Designing a nanobody against a LysR family transcriptional regulator

The target is a LysR family transcriptional regulator from Pseudomonadota, and the sequence used here may represent just one domain of it. The binding site spans helical surfaces and a short loop. The binder is a nanobody (VHH) of 115 residues.

Target sequence: MKMDPDWDLYRSFLAVLDEGSLSGAARALGLAQPTIGRHVDALEQALGLELFTRSQHGLAPTDAALELRPYAQSL

Starting binder: QVQLQESGGGLVQPGGSLRLSCAASGSISDFISTGWYRQPPGKQREWVATIIREDFLIYADSVKGRFAISRDNAKNTVYLQMNDLKPEDTAVYYCNAVVGGRLSWGQGTQVTVSS

Structure prediction before any mutation:
């Protein structure tokens, strides 16, 4: 049975939160890293939220991402 | 494309309250996400609150317990109730919404919290 496309986006988002990087999320999910990146971008577009920023220390979650986590986990 | 217009801004004393309105040009029943952002003087725009679909509400830490986002589908309007206002809340407030994969922004309403 096909998964809801929105579900795939949230799954990738949660993996990035948990792993702290696109590459870590890709490894954890068995997906290509560009696919994880596209999923995060698509989720940001769908919600009108910025969920990650780039910093000198790599990828960092925003306050919105941390608040979104329980919603994503309930799906 | 949905057009959004904010209203309800103004000058208020610290501790005061305001309710911002975001009126949509069409039905808001299909909104996937709608939220409020603000741009303080000399700072970048920052996220304030979002309602996902009808009932999942998320807030920035700086406004939790003081601000409440809500929607009224009959009036095609989204609200931001702002209580216990502080000088740090001074900003231009913008609403946005995502409908059919397209993000729309309002033009902003000024809120000034000052003695």
């Amino acid at each position: 049975m096909k998964m809801d496309p929105d579900w795939d986006l949230y799954r990738s988002f949660l993996a990035v939160l948990d792993e702290g990087s696109l590459s870590g999320a890709a490894r954890a999910l068995g997906l290509a890293q560009p696919t994880i990146g596209r999923h995060v971008d698509a989720l940001e577009q769908a919600l009108g939220l910025e969920l990650f920023t780039r910093s000198q220390h790599g990828l960092a979650p925003t306050d919105a991402a941390l608040e979104l986590r329980p919603y994503a986990q309930s799906l | 494309q949905v057009q959004l217009q904010e209203s309800g801004g103004g000058l208020v004393q610290p501790g005061g309250s305001l309710r911002l309105s975001c009126a949509a040009s069409g039905s808001i029943s299909d909104f996937i996400s709608t939220g409020w952002y603000r741009q303080p003087p000399g700072k970048q725009r920052e996220w304030v609150a979002t309602i996902i679909r009808e009932d999942f509400l998320i807030y920035a830490d700086s406004v939790k317990g003081r601000f409440a986002i809500s929607r009224d589908n009959a009036k095609n309007t989204v609200y931001l109730q702002m209580n216990d206002l502080k000088p740090e809340d001074t900003a231009v407030y913008y609403c946005n919404a995502v409908v059919g994969g397209r993000l729309s922004w309002g033009q902003g309403t000024q809120v000034t919290v000052s003695s």

All structures and binding effects described here are computed estimates that only experiments could confirm. Residues are numbered sequentially along each chain, without an antibody numbering scheme.

The site includes the target's helical residues Q45 to L47, the loop G48 to E50, and a helical face bearing D63, A64, E67, L68 and Y71. At the start, the binder's S33 and Y37 hydrogen-bond to the backbone of target L47 and G48, respectively, while its W47 and CDR2 rest on the helical face. Each candidate is made from the parent sequence, the best design so far, and compared with it. Replacements always refer to the binder.

1. Predicted binding after T50N+I52G+L103Y is far worse than that of the parent sequence. In the parent's CDR2, T50 grazes target L49 and I52 rests on target Y71, while L103 in CDR3 lies against target G48. The candidate has no reliable pose. Glycine removes a hydrophobic side chain and tyrosine may crowd the target's loop, but the effects cannot be separated.

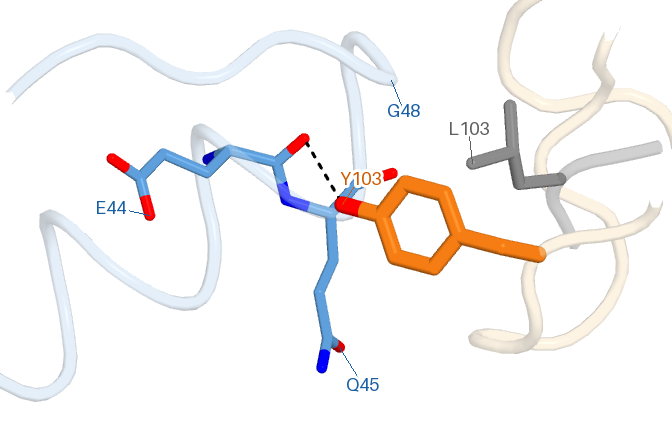
L103Y near target E44, Q45 and G48, with the old side chain in gray, the new one in orange and target residues in blue. Here and below, any dashes link polar atoms that lie close in one sampled model; the text goes by what most predictions agree on, which may be fewer bonds.

2. Consider S33I+F56T. It is predicted to hurt binding greatly, and no convincing complex emerges. Isoleucine lacks the hydroxyl with which S33, in CDR1, can bond to the backbone of target L47. Threonine offers much less nonpolar surface than F56, which covers target P70 and Y71 from CDR2. Either loss could matter.

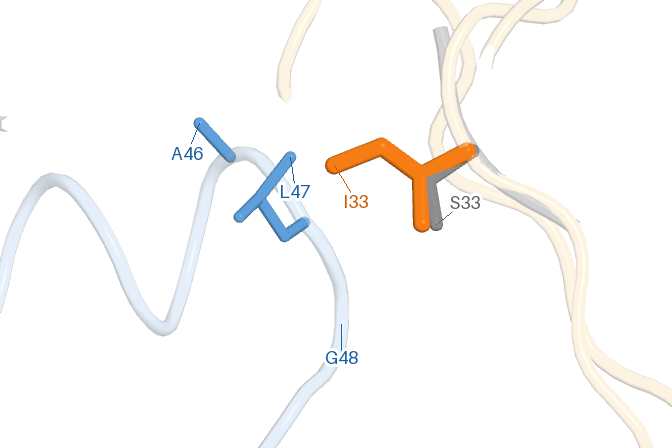
S33I, laid onto the parent's pose, near target A46, L47 and G48.

3. The predicted outcome for I32T+S33N, relative to the parent sequence, is essentially no change. Position 32 in CDR1 makes only glancing contact before and after. N33 still lies against target L47 but bonds to the backbone of A46 instead, and the binder's I52 and R53 gain contacts with target L68 and P5, respectively. Asparagine appears able to take over serine's role.

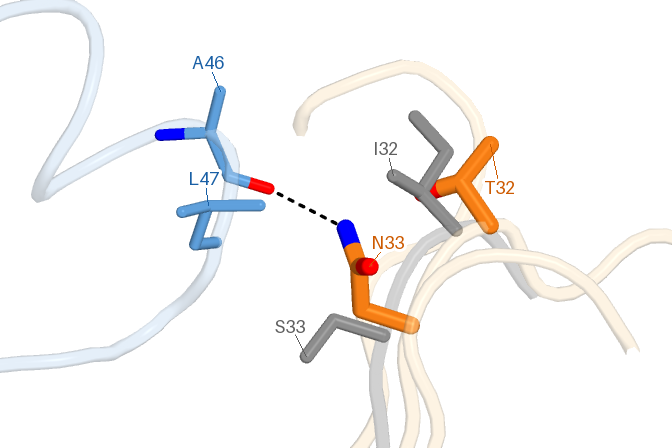
S33N and I32T beside target A46 and L47.

4. I32P+I58V+G101S is expected to weaken binding severely. In the parent, I32 brushes target A46 and L47, I58 in CDR2 leans on target E67, and G101 in CDR3 has no lasting contact. The candidate cannot be placed with confidence. Valine shortens a contacting side chain, while adding proline and removing glycine may each alter a loop's shape.

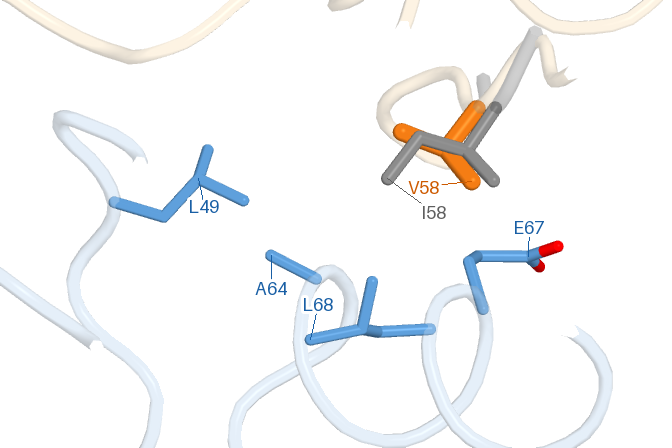
I58V near target L49, A64, E67 and L68.

5. Modelled binding after S33A+Y59S is worse than the parent's. A33 keeps its contact with target L47 but cannot make serine's hydrogen bond, and the binder's F56 loses target P70. Position 59 in CDR2 only skims target E67 with either side chain, so the missing bond is the likelier cause.

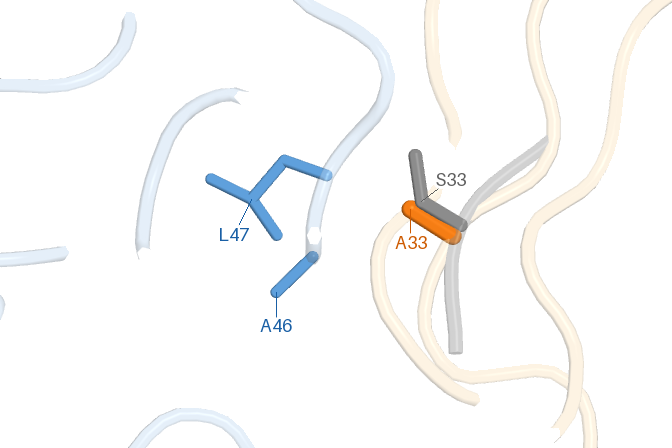
S33A beside target A46 and L47.

6. Take F56V+V98L. It is predicted to harm binding greatly and yields no dependable pose. Valine has less reach than the ring that covered target P70 and Y71. In CDR3, the longer leucine may fit poorly where V98 sits against target A46 and L47.

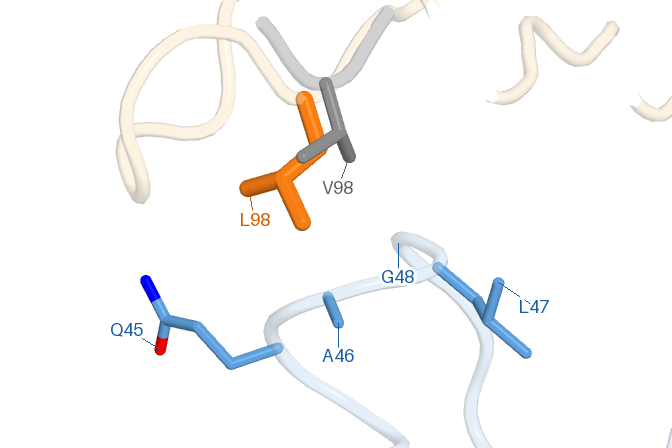
V98L, laid onto the parent's pose, near target Q45 to G48.

7. For F56L+I58L+V98L, the predicted result against the parent sequence is a loss. L56 keeps target Y71 but not P70, L58 adds target L68 to E67, and the binder's I52 reaches target L47. L98, however, only brushes target Q45 to G48. The binder also loses Y37's hydrogen bond to G48, S33's packing on L47 and W47's on L49. These losses cluster around the target's loop, suggesting that leucine at 98 disturbs the fit there.

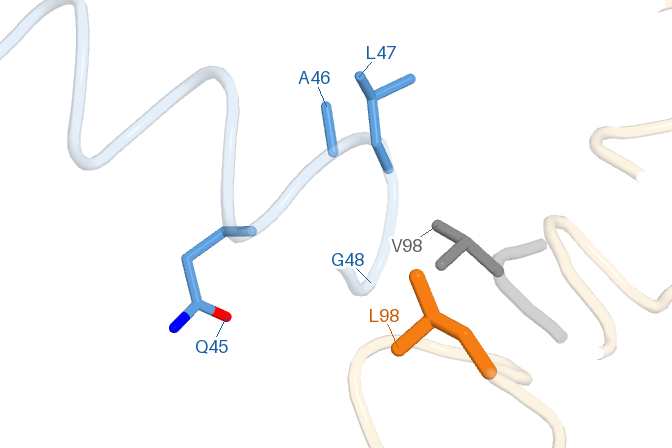
V98L against target Q45 to G48.

8. Y59T+V99A is expected to improve binding. T59 grazes target E67 much as tyrosine did, and position 99 in CDR3 has no persistent contact in either form. The contacts do not explain the gain, which may arise indirectly through the binder's loop conformations. This candidate becomes the parent sequence.

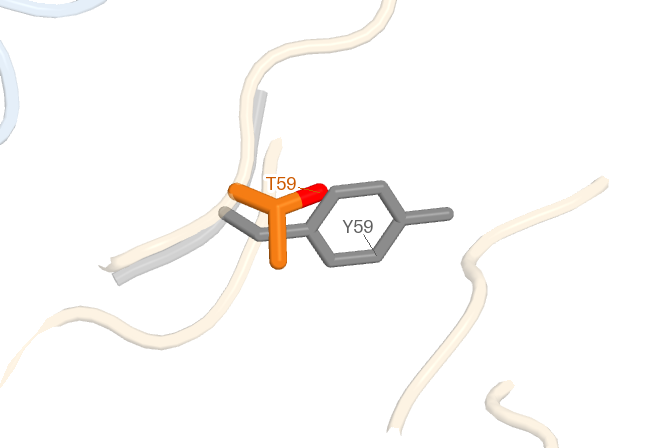
Y59T, with no target residue close enough to be drawn.

9. Predicted binding after V98T+R102V is on par with the parent's. Threonine resembles valine in shape but carries a hydroxyl. T98 stays against target A46 and bonds to its backbone, while giving up L47. Position 102 in CDR3 remains out of steady contact. The binder's R53 loses its salt bridge with target D6, perhaps offsetting the new bond. The parent is retained.

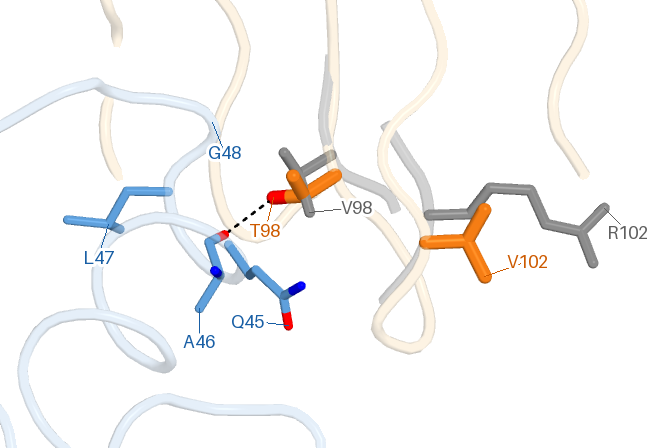
V98T and R102V near target Q45 to G48.

10. Now consider S33G+I58V. It is predicted to reduce binding sharply. G33 loses serine's hydrogen bond and only skims target A46 and L47, whereas V58 still leans on target E67. The binder's T50 and I52 gain target L49 and L47, respectively, and its R53 trades the D6 salt bridge for contact with target D4. As with alanine, the loss of a polar side chain at 33 is a plausible cause, though V58 may contribute.

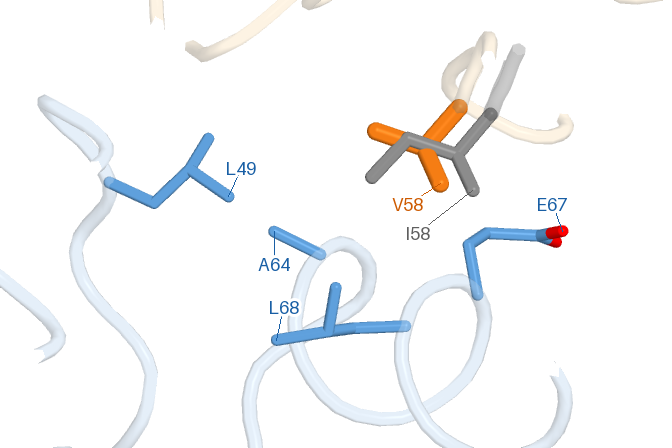
I58V beside target L49, A64, E67 and L68.

11. The computed outcome for I32L+V98D, compared with the parent, is a large loss. L32 makes the same light contacts as isoleucine. D98 keeps target A46 but loses L47, and the binder's D61 now lies near the like charge of target D63. Aspartate at 98 probably pays to shed water beside backbone carbonyls, to which it cannot donate a hydrogen bond.

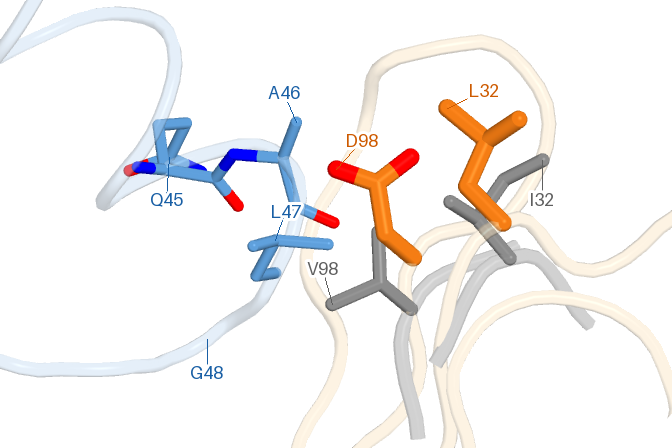
V98D and I32L near target Q45 to G48.

12. I32E+R53G+F56I is expected to strengthen binding. E32 grazes target K2, M3 and A46. G53, in CDR2, gives up arginine's salt bridge with target D6, while I56 preserves the contact with target Y71. The binder's I52 shifts from Y71 to target L47. Glycine may let CDR2 settle differently, but no single replacement can be credited. All three are carried into the new parent sequence.

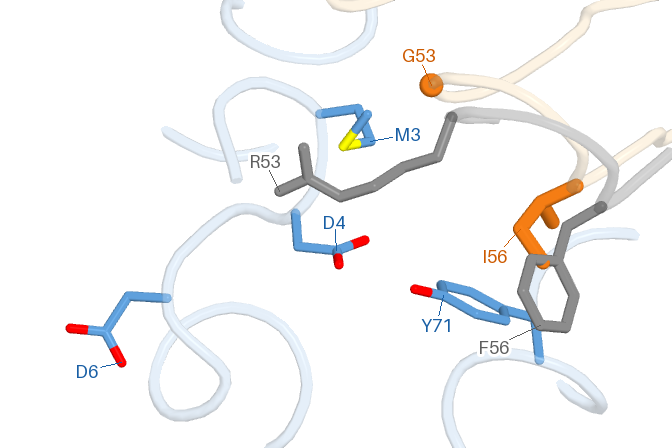
F56I and R53G with target M3, D4, D6 and Y71.

13. Modelled binding after G53M+I56L is worse than that of the parent sequence. M53, like glycine, finds no stable partner, and L56 rests on target Y71 as isoleucine does. The contacts leave the decline unexplained, although loop flexibility or side-chain shape could be involved.

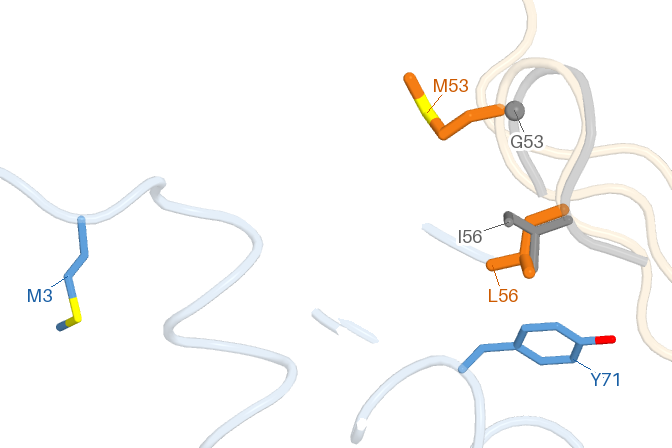
I56L and G53M near target M3 and Y71.

14. Consider V98T+R102V again, now on the parent carrying E32, G53 and I56. It is predicted to help binding. T98 keeps valine's contact with target A46 and adds a hydrogen bond to the backbone of Q45, which V102 now brushes. The binder's S33 and Y37 gain bonds to the backbone of target A46 and E50, respectively, and its I52 regains target Y71. The pair was neutral in candidate 9, so its value seems to depend on the surrounding sequence. This candidate becomes the parent.

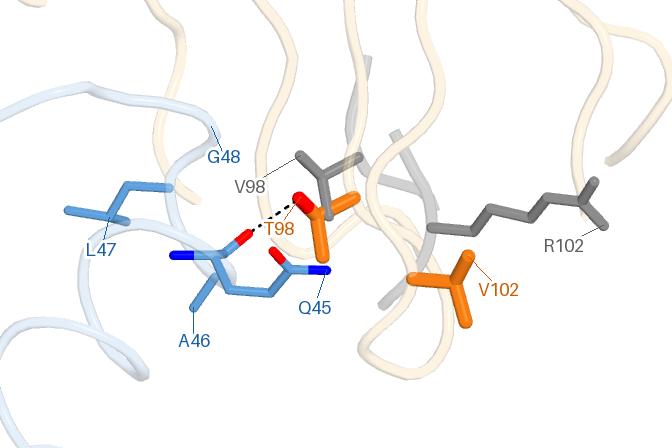
V98T and R102V beside target Q45 to G48.

15. The predicted outcome for I52Y+T59V+T98N, measured against the parent, is a heavy loss, with no trustworthy pose. Tyrosine may be too bulky where I52 spans target L47 and Y71. Asparagine can donate a hydrogen bond but lacks the branched shape with which T98 meets target A46. Valine removes the hydroxyl from T59, which only skims target E67.

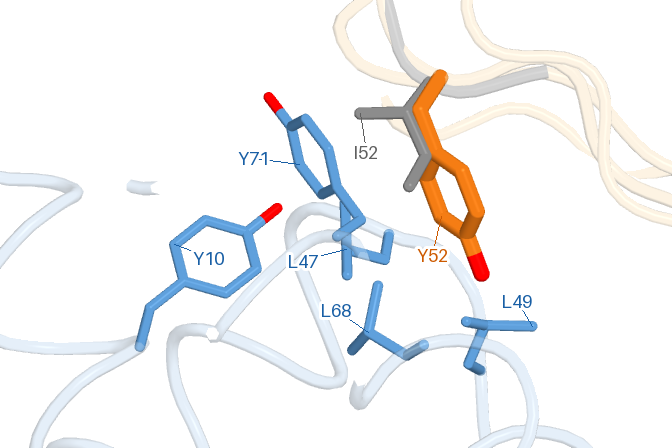
I52Y, laid onto the parent's pose, among target Y10, L47, L49, L68 and Y71.

16. E32G+S33T+T98V is expected to weaken binding greatly, and the complex cannot be modelled reliably. Glycine removes a side chain that only grazes target A46, and V98 forfeits the bond to target Q45. T33 keeps a hydroxyl, but its extra methyl group may obstruct the close approach that serine makes to target A46 and L47. Since earlier parents accommodate V98, the CDR1 replacements probably contribute.

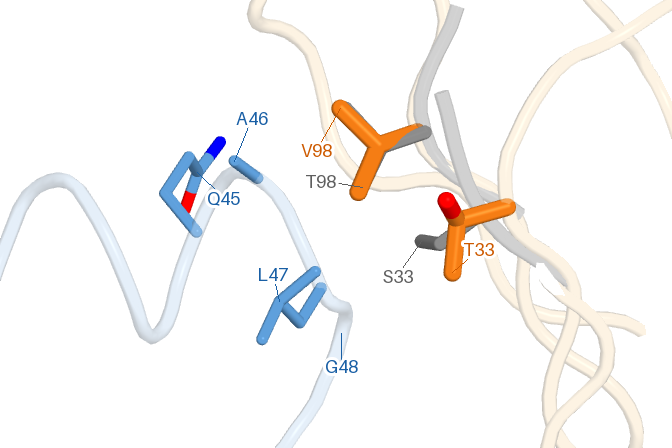
S33T and T98V, laid onto the parent's pose, near target Q45 to G48.

The best design overall is candidate 14, which carries I32E+R53G+F56I+Y59T+V98T+V99A+R102V. Its interface is modelled with confidence, and its predicted binding is far better than that of the starting binder.

Final binder: QVQLQESGGGLVQPGGSLRLSCAASGSISDFESTGWYRQPPGKQREWVATIIGEDILITADSVKGRFAISRDNAKNTVYLQMNDLKPEDTAVYYCNATAGGVLSWGQGTQVTVSS

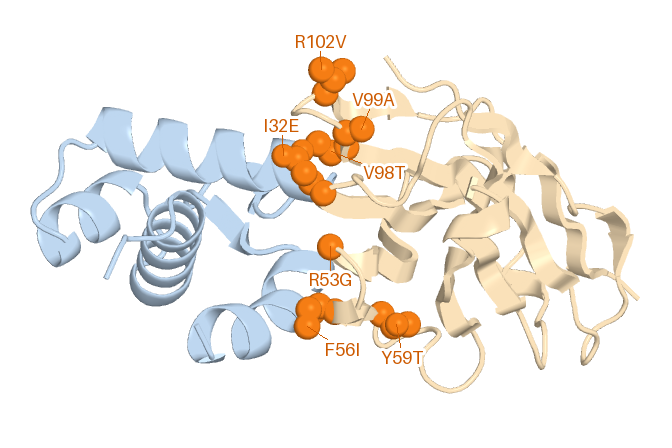
The whole final complex, with the target in pale blue, the binder in pale orange and the side chains that differ from the start as orange spheres.

Against this target, the predictions favor hydrogen bonds to the backbone from Q45 to E50. In the final binder, T98 bonds to target Q45, S33 to A46 and L47, N96 to G48, and Y37 to G48 and E50, while L103 lies against G48. Position 33 appears to need a polar side chain without branching next to the backbone: serine or, in one candidate, asparagine. Position 98 suits the compact, branched shape of threonine or valine.

On the helical face, the predictions favor hydrophobic packing. The binder's W47 covers target L49, D63, A64 and E67. Isoleucines at 52, 56 and 58 together cover target L47, E67, L68 and Y71. The binder's K64 forms a salt bridge with target E67, although its D61 remains near that like charge. The salt bridge to target D6 appears dispensable.

The replacements to avoid, on these predictions, are glycine, alanine, isoleucine or threonine at 33; leucine, aspartate or asparagine at 98; glycine or tyrosine at 52; threonine, valine or leucine at 56; and valine at 58. Each was tried only alongside other replacements, so these cautions remain inferences.